Side-Chain Preferences of a Helical Minibinder for an SRPBCC Family Protein

A lone tryptophan, set in a loop, marks the binding site on this SRPBCC family protein. The rest of the site is a largely nonpolar surface of loops, helix and strand, interspersed with charged side chains.

The target sequence is: MIEFTLTRTSTAPIETVFDAMTDHRGIADYVWACRRSTLDREGTPAPNGVGAIRRLVVIGPPFVEEVIEYERPTRYAYKMLSGAPTRNHIGTIQLREADTGTEVSWHLRSTLKIAGVDRLMLPVFKKVIDELLKGGISAAERRA

The starting design, an 80-residue minibinder, is: MLEEIIKEFEEVAEKVDDIKPEEKKKIFKLFEKEVKEVVHHVHHHGGDEDVAEIIQMVAIEFIFFLKSMKEIFKHHDDDD

Here is the predicted structure of the unmutated complex.
């Protein structure tokens, strides 16, 4: 099982960071290799809330995710439905106001489908999540 | 479809300008080495399905490495 938390800070207000990182269309703006980011199903509240099903195409088959928690502006969680080599993959993004901006924490818990590869894949997942975290913060700061 | 994922990685990586060809070649070699290690590990431990999904994640990691190198040479564009 892979489990870690990455934390970064942004100068943007907490609502701006939350909206940038949860906007299903915004992923294509801050992941430069992302070719398409769409919704298969709207959530509640519409469009990005609980039950939203997001589809992301970078290379290869699409990643499909379902939003399972949506508490604007502090908490957002999703589970992977397909595209990743995981049996049980949950990402949780927690935001809090800091002195001059927003602290963003991204927790990942992921059980790989293939046994014995966790050590090889841990740095891969960390790099991917960290770049998404940096990209989302950068997008939020451009909006602010 | 492992071959298609590798082909797509090479296509995306080729589009990254501003990286010296020798540095780009090093990234390709590291990617190939990582792919071989994953395939070897899966073969020896009886894993068989979903190898393509693992290689997809590795390829995405290496696309982000290329982005990091591109940012070293990128001028800050002011888009107004």
């Amino acid at each position: 099982m892979i489990e870690f938390t990455l934390t970064r800070t942004s100068t943007a207000p907490i609502e701006t960071v939350f909206d940038a990182m949860t906007d299903h269309r915004g992923i294509a703006d801050y992941v430069w290799a992302c070719r398409r980011s769409t919704l298969d199903r709207e959530g509640t509240p519409a469009p990005n809330g609980v039950g939203a099903i997001r589809r992301l195409v970078v290379i290869g088959p699409p990643f499909v995710e379902e939003v399972i928690e949506y508490e604007r502006p502090t908490r957002y969680a999703y589970k992977m439905l397909s595209g990743a080599p995981t049996r049980n993959h949950i990402g949780t993004i927690q935001l809090r106001e800091a002195d001059t901006g927003t602290e963003v924490s991204w927790h990942l818990r992921s059980t790989l489908k293939i046994a014995g590869v966790d050590r090889l894949m841990l740095p891969v997942f960390k790099k991917v999540i960290d770049e998404l975290l940096k990209g989302g913060i950068s997008a939020a700061e451009r909006r602010a | 479809m492992l071959e298609e994922i590798i082909k797509e990685f090479e296509e995306v990586a080729e589009k990254v300008d501003d990286i010296k060809p020798e540095e780009k070649k090093k990234i390709f070699k590291l990617f190939e080495k990582e792919v071989k290690e994953v395939v070897h590990h899966v073969h020896h431990h009886g894993g068989d399905e979903d190898v393509a999904e693992i290689i997809q994640m590795v390829a995405i990691e290496f696309i982000f490495f290329l982005k990091s190198m591109k940012e070293i040479f990128k001028h800050h564009d002011d888009d107004d």

The binder's third helix supplies most of the starting interface, laying Ile54, Met57, Ile60 and Phe64 across a surface that includes target Phe63, Pro85, Met121 and Val128. Its first helix reaches target Trp32, Arg35 and Ile59, while its second meets the loop around target Ile114.

All structures and binding effects here are computed estimates that await experimental testing. Each variant makes its swaps in the incumbent, the best binder so far, and they carry forward only if the variant displaces it.

1. The first variant changes glutamate 8 to aspartate and aspartate 50 to asparagine. Binder Glu8, in the first helix, forms a salt bridge with target Arg35, while Asp50, in the third, rests against target Lys113. This form is predicted to grip the target about as tightly as the incumbent, which stays. The shorter Asp8 keeps the bridge and Asn50 only grazes the target, suggesting that position 50 need not be charged.

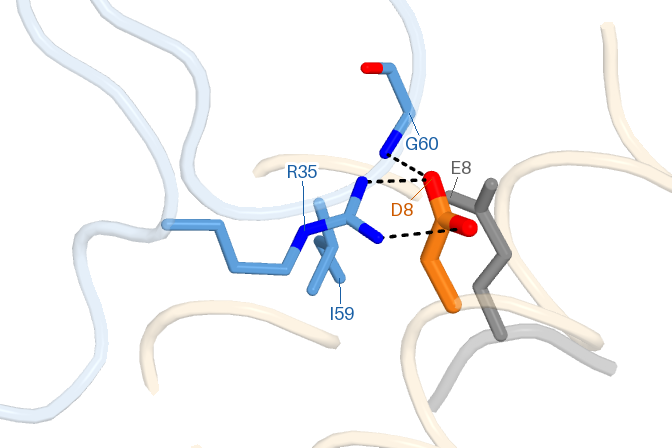
Glutamate 8 to aspartate beside target Arg35, Ile59 and Gly60, with the old side chain gray, the new one orange and target residues blue. Each close-up shows one of several predicted models, with close polar atoms joined by dashes; a bond that most other predictions lack is treated as absent in the text.

2. Three third-helix swaps take aspartate 50 to asparagine, glutamine 56 to leucine and methionine 57 to serine. Binder Asp50 touches target Lys113, Gln56 hydrogen-bonds to the backbone of target Ile59 and Pro61, and Met57 lies against target Phe63, Pro85, Phe125 and Val128. Carrying these, the binder is predicted to bind far worse than the incumbent. No reliable pose emerges. Serine plausibly leaves a hydrophobic hollow unfilled, though its effect is not isolated.

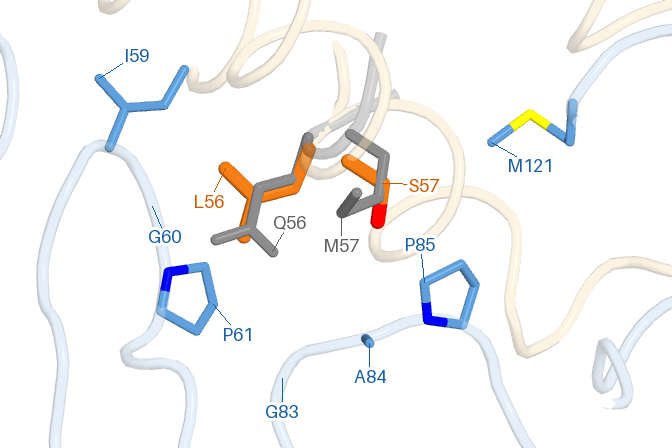
Methionine 57 to serine and glutamine 56 to leucine, laid onto the incumbent's pose near target Ile59, Pro61 and Pro85.

3. This variant converts aspartate 50 to tryptophan and glutamate 53 to tryptophan. Both acids meet target Lys113, Glu53 through a salt bridge while also lying along target Gly83 to Pro85. Predicted affinity stands about level with that of the incumbent. Binder Trp50 covers target Pro85 and Ile114, and Trp53 reaches target Met121 and Phe125. Binder Val42, Ile54 and Met57 give up contacts, however, so the rings may merely trade one kind of packing for another.

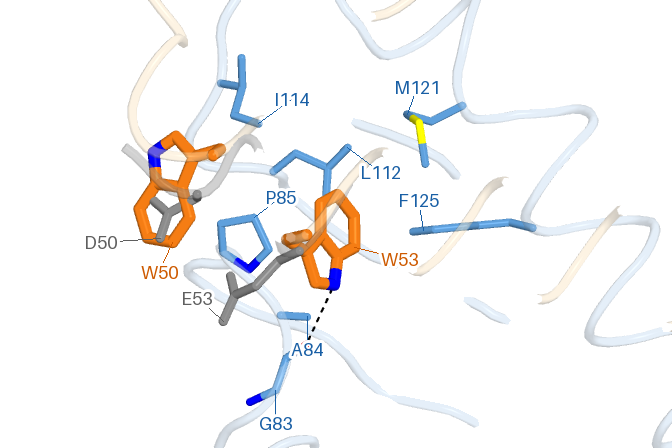
Glutamate 53 and aspartate 50 to tryptophan, with target Pro85, Ile114, Met121 and Phe125.

4. The swaps are glutamine 56 to tryptophan, at the hydrogen bonds to the target's Ile59 loop, and valine 58 to leucine, against target Met121. The modelled grip is about as tight as the incumbent's. Binder Trp56 lies over target Ile59, Gly60 and Pro61, and Leu58 brushes target Val124. Broad ring packing may compensate for the lost hydrogen bonds.

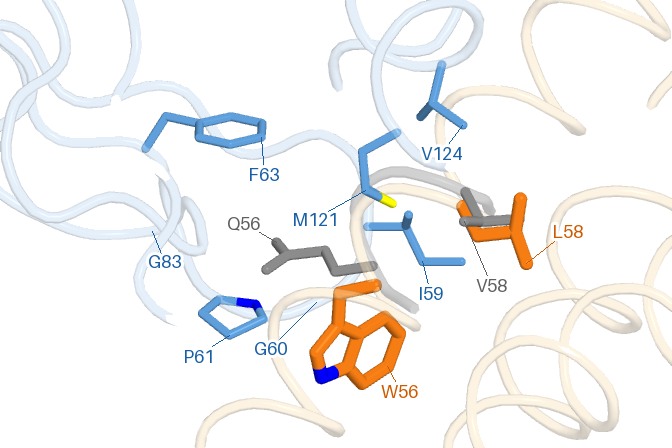
Glutamine 56 to tryptophan and valine 58 to leucine, with target Ile59, Pro61, Met121 and Val124.

5. Next come isoleucine 5 to tyrosine, glutamine 56 to glutamate and phenylalanine 64 to histidine. Binder Ile5 skims the target loop to which Gln56 bonds, and Phe64 presses on target Val128 and Glu131. So altered, the binder is expected to bind far worse than the incumbent. Its placement is uncertain. Charged glutamate cannot donate hydrogen bonds and histidine is more polar than phenylalanine, either of which could contribute.

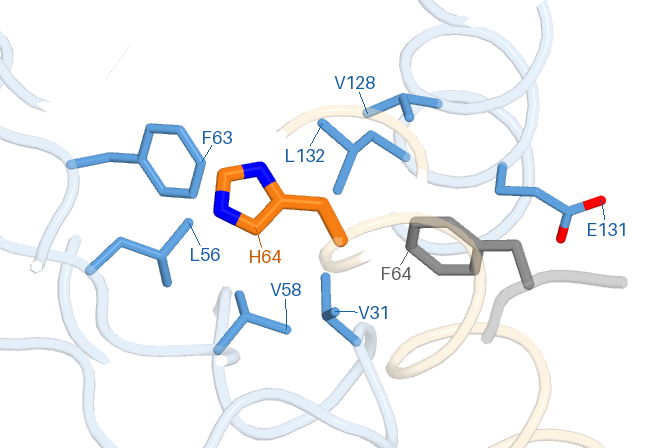
Phenylalanine 64 to histidine, laid onto the incumbent's pose near target Val31, Val128 and Glu131.

6. Alanine 59 to proline accompanies glutamate 61 to asparagine. Binder Ala59 scarcely reaches target Ile59, whereas Glu61 lies against target Val124 and Lys127. Computed affinity stands far below that of the incumbent. There is no dependable structure to interpret, but proline may distort the third helix, and asparagine removes a negative charge beside the lysine.

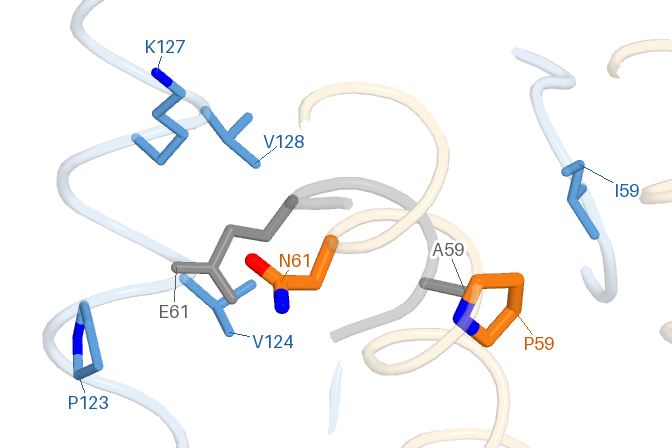
Glutamate 61 to asparagine and alanine 59 to proline, with target Ile59, Val124 and Lys127.

7. Glutamate 61 to asparagine, facing target Val124 and Lys127, now pairs with lysine 67 to alanine, which trims a side chain resting on target Trp32. This form is predicted to grip the target far less tightly. Its contacts cannot be assigned with confidence. A second large loss, this time without proline, casts suspicion on Asn61, although removing the lysine may also matter.

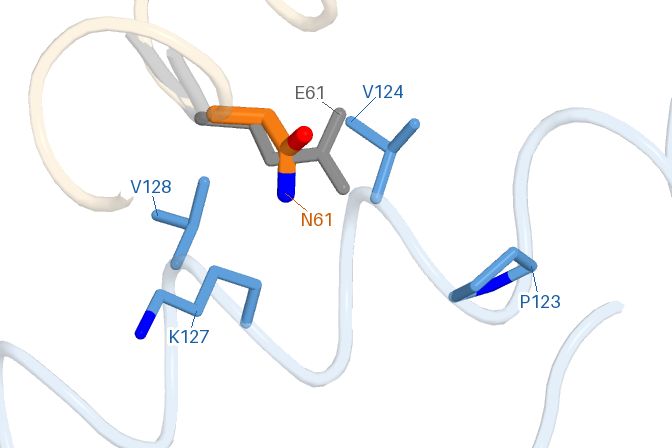
Glutamate 61 to asparagine, with target Pro123, Val124, Lys127 and Val128.

8. This variant takes glutamate 8 to phenylalanine and glutamine 56 to methionine. Both original residues hydrogen-bond to the backbone of the target's Ile59 loop, and Glu8 also pairs with target Arg35. Carrying both, the binder is predicted to bind far worse than the incumbent. No trustworthy pose results, perhaps because two polar anchors on one loop disappear together.

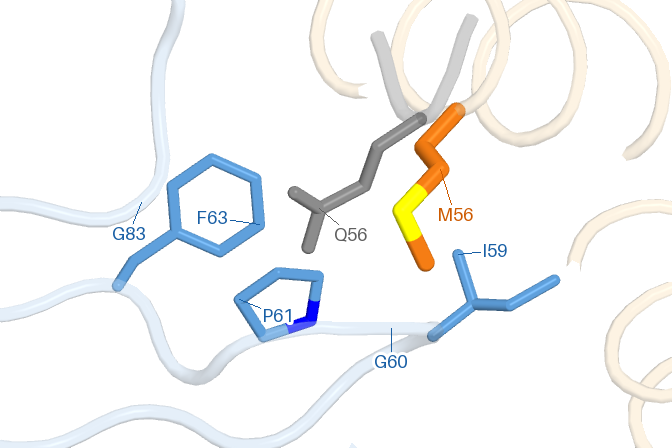
Glutamine 56 to methionine, with target Ile59, Pro61 and Phe63.

9. Valine 12 to isoleucine enlarges a first-helix residue touching target Trp32, and glycine 47 to alanine enlarges a loop residue just within reach of target Ile114. Expected affinity stands roughly level with that of the incumbent. Binder Ile12 adds target Ile59, and Ala47 settles on target Ile114, but this extra packing apparently counts for little.

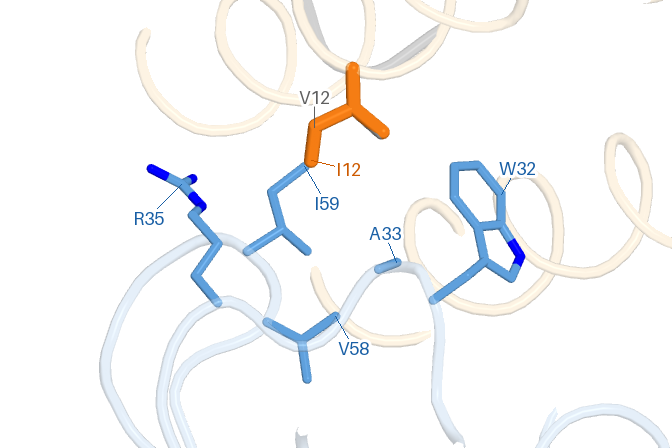
Valine 12 to isoleucine, with target Trp32, Arg35 and Ile59.

10. The swaps are aspartate 50 to glutamine, glutamate 53 to aspartate and glutamine 56 to methionine. The two acids contact target Lys113, and Gln56 bonds to target Ile59 and Pro61. The resulting form is computed to grip less tightly than the incumbent. Its pose is unresolved, but methionine offers neither glutamine's hydrogen bonds nor tryptophan's broad face, which may be part of the cause.

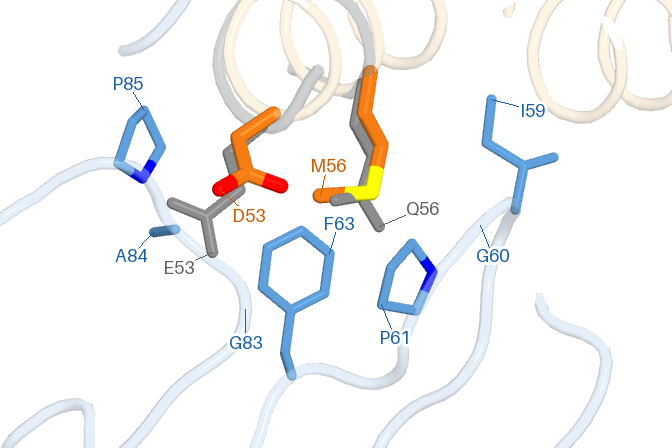
Glutamine 56 to methionine and glutamate 53 to aspartate, with target Ile59, Pro61 and Pro85.

11. Glutamate 49 to serine alters a residue with no lasting target contact, and glutamate 61 to valine alters the neighbour of target Val124 and Lys127. With these, the binder is predicted to bind worse than the incumbent. Val61 retains both partners, while binder Ile60 loses target Val128. Packing alone therefore seems insufficient at position 61.

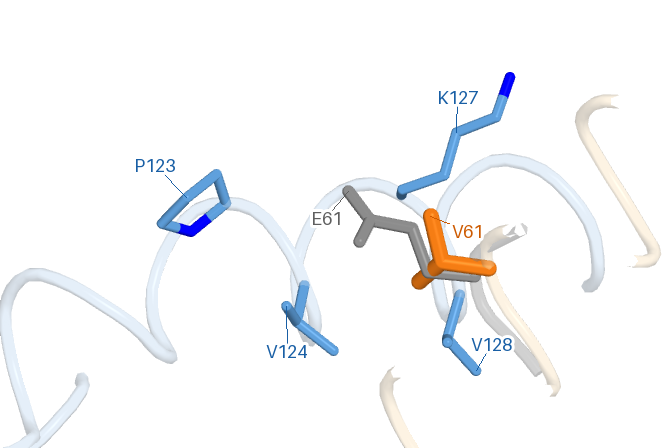
Glutamate 61 to valine, with target Val124, Lys127 and Val128.

12. Glutamate 53 to glutamine neutralises the salt-bridge partner of target Lys113, and isoleucine 63 to leucine reshapes a residue against target Trp32 and Ile59. Predicted affinity stands above that of the incumbent, and both swaps carry forward. Binder Gln53 keeps target Ala84 and Pro85 without the bridge, Leu63 keeps both partners, and Val42 gains target Val117. A neutral amide may suit this nonpolar patch, and leucine favors a helix, but the contributions cannot be separated.

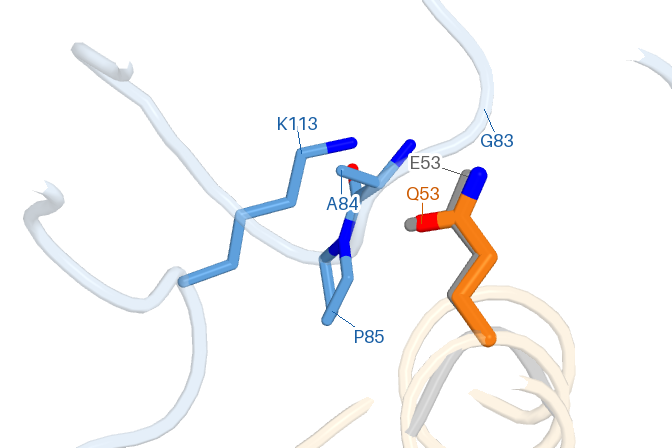
Glutamate 53 to glutamine, with target Ala84, Pro85 and Lys113.

13. Phenylalanine 9 to leucine joins glutamate 61 to glutamine. Binder Phe9 grazes target Ile59, and Glu61 still meets target Val124 and Lys127. This form is expected to grip the target less tightly. Leu9 now rests on target Ile59 and Gln61 keeps its neighbours, but binder Phe65 loses target Lys127. Since glutamine nearly matches glutamate in shape, the missing charge is a likely cause.

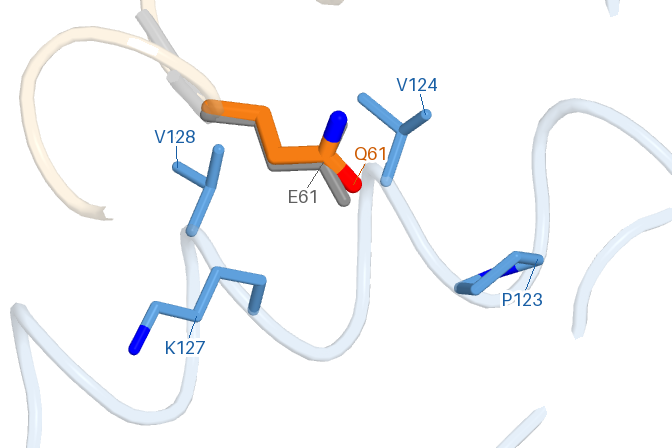
Glutamate 61 to glutamine, with target Val124 and Lys127.

14. Isoleucine 5 to leucine and glutamine 56 to histidine both face the target's Ile59 loop, which Ile5 brushes and Gln56 holds by hydrogen bonds. Carrying them, the binder is computed to bind worse than the incumbent. His56 bonds to the backbone of target Ile59 and Gly83, and Leu5 meets target Ile59. Binder Asp50 and Gln53 lose target Lys113 and Ala84 respectively, so the ring may nudge the third helix out of place.

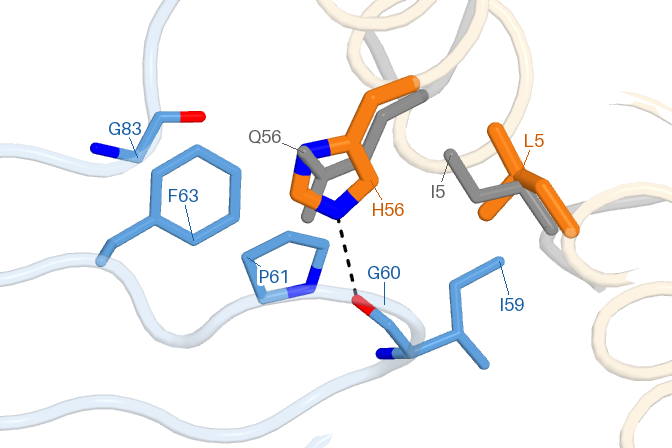
Glutamine 56 to histidine and isoleucine 5 to leucine, with target Ile59, Pro61 and Gly83.

15. This variant changes glutamate 8 to glutamine, aspartate 50 to glutamate and serine 68 to aspartate. Binder Glu8 bridges to target Arg35, Asp50 touches target Lys113 and Ile114, and Ser68 hydrogen-bonds to target Lys127 and Glu131. Modelled affinity stands above that of the incumbent, so all three are kept. Gln8 hydrogen-bonds to the arginine, Glu50 keeps the same partners, and Asp68 forms a salt bridge with target Lys127. That bridge may outweigh repulsion from nearby target Glu131, although no swap is tested alone.

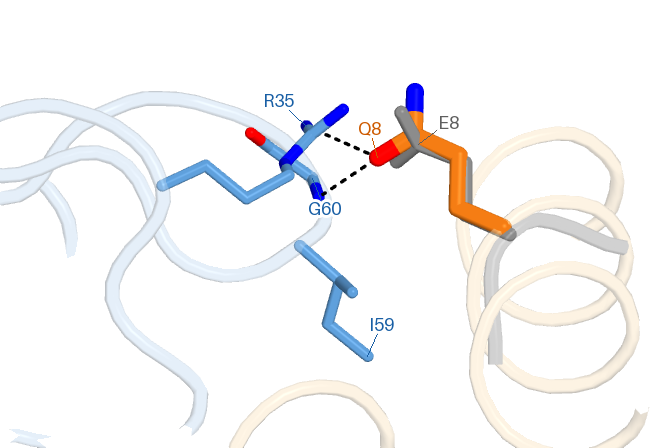
Glutamate 8 to glutamine, with target Arg35, Ile59 and Gly60.

16. Phenylalanine 9 to glutamine comes with histidine 41 to threonine, in the second helix. Both old contacts are faint, Phe9 with target Ile59 and His41 with target Gly116 and Val117. The predicted grip is looser than the incumbent's. Gln9 lies on target Ile59, Thr41 finds no steady partner, and binder Ile5, Ile54 and Phe65 each shed a contact. Phe9 may help to brace the binder's helices.

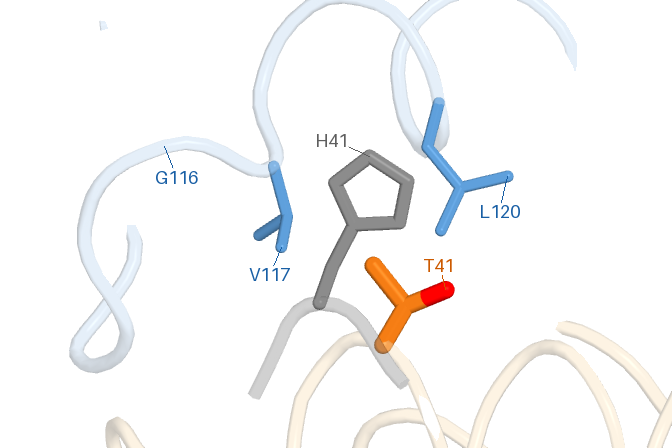
Histidine 41 to threonine, with target Gly116, Val117 and Leu120.

17. The swaps are lysine 7 to glutamate, glutamine 56 to alanine and phenylalanine 65 to lysine. Binder Lys7 has no stable target partner, Gln56 bonds to target Ile59 and Pro61, and Phe65 leans on target Lys127. So changed, the binder is expected to bind worse than the incumbent. Ala56 touches target Ile59 without hydrogen bonds, Lys65 hardly reaches target Lys127, and Glu7 stays clear. Lost bonds and neighbouring positive charges could both contribute.

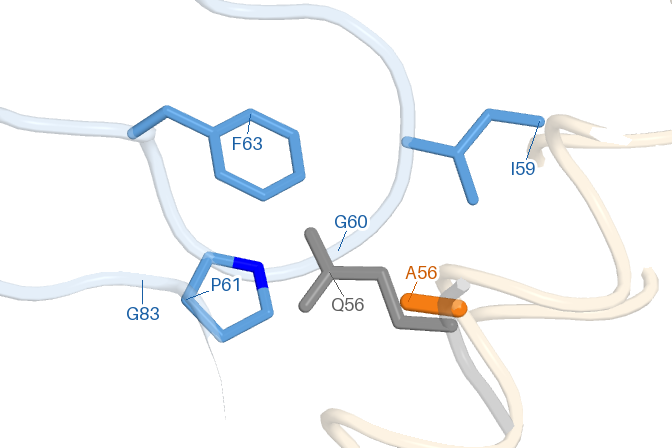
Glutamine 56 to alanine, with target Ile59, Pro61 and Phe63.

18. Glutamine 56 to alanine, at the same backbone bonds, recurs with glutamate 34 to histidine, where the second helix skims target Leu120 and Val124. Computed affinity stands below that of the incumbent. Ala56 again meets only target Ile59, His34 makes no lasting contact, and binder Val42 leaves target Ile114 and Val117. The repeated loss suggests that alanine is too small for position 56.

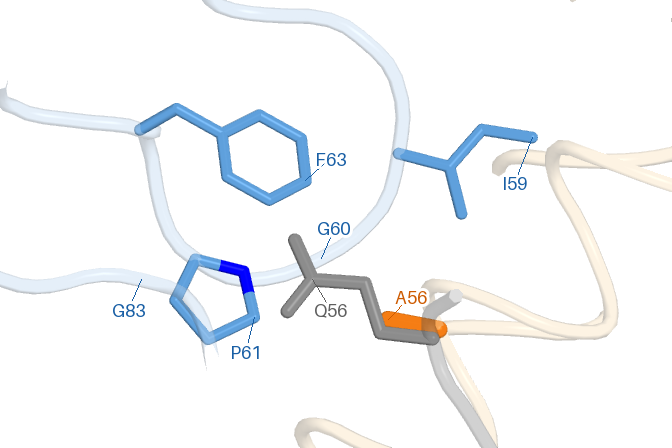
Glutamine 56 to alanine, with target Ile59, Gly60, Pro61 and Gly83.

19. Histidine 41 to threonine, at the fringe of target Gly116 and Val117, now accompanies isoleucine 54 to leucine, against target Pro85, Ile114 and Met121. This form is predicted to grip the target more tightly and becomes the incumbent. Leu54 keeps the same partners, and Thr41 settles on target Val117. Because threonine also appears in a variant that fares worse, a better leucine fit is plausible, though unproven.

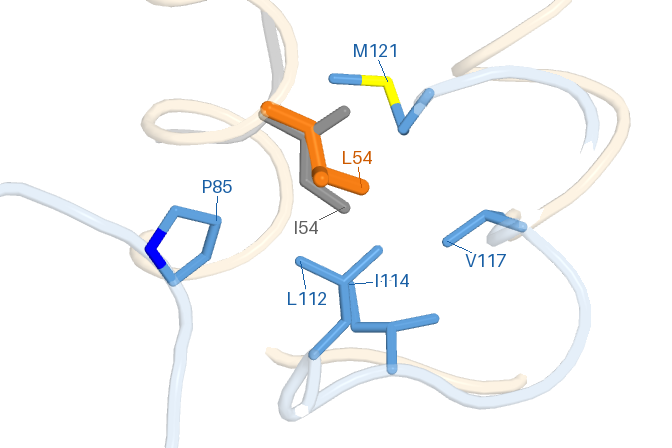
Isoleucine 54 to leucine, with target Pro85, Ile114 and Met121.

This last incumbent is the best design overall and is predicted to bind far better than the start. It carries Gln8, Thr41, Glu50, Gln53, Leu54, Leu63 and Asp68, and its interface is modelled with confidence.

Its sequence is: MLEEIIKQFEEVAEKVDDIKPEEKKKIFKLFEKEVKEVVHTVHHHGGDEEVAQLIQMVAIEFLFFLKDMKEIFKHHDDDD

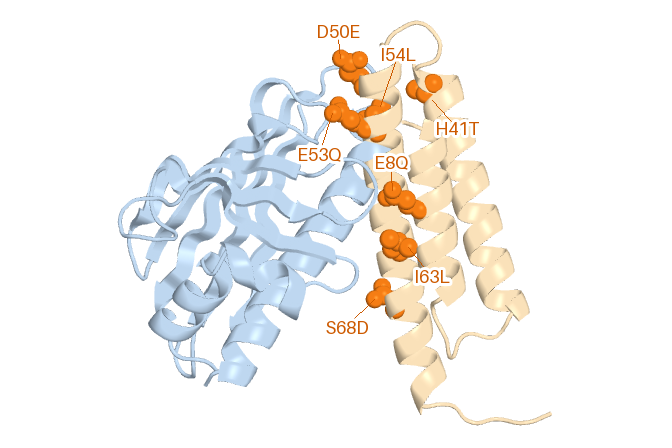
The final complex, with the target pale blue, the binder pale orange and side chains that differ from the start as orange spheres.

The predictions favor a binder whose third helix presents a hydrophobic face. Binder Leu54 covers target Pro85, Ile114 and Met121, Met57 and Ile60 meet target Phe63 and Val128, and Leu63 and Phe64 lie against target Trp32. From the second helix, Thr41 and Val42 add packing on target Val117.

Around this face, they favor specific polar side chains. Glutamines at binder positions 8 and 56 hydrogen-bond to the backbone of the target's Ile59 loop, another at 53 lies on target Ala84 and Pro85, and acids at 61 and 68 flank target Lys127. Binder position 50 appears permissive.

The predictions argue against removing the charge at binder position 61, or replacing Gln56, where tryptophan is the only substitute tried that holds level. Replacing Phe9, putting polar residues at 57 or 64 and introducing proline into the third helix also look unfavorable, while added bulk at 12, 47 or 53 brings no evident gain. Every swap is made alongside others, so each of these preferences remains an inference.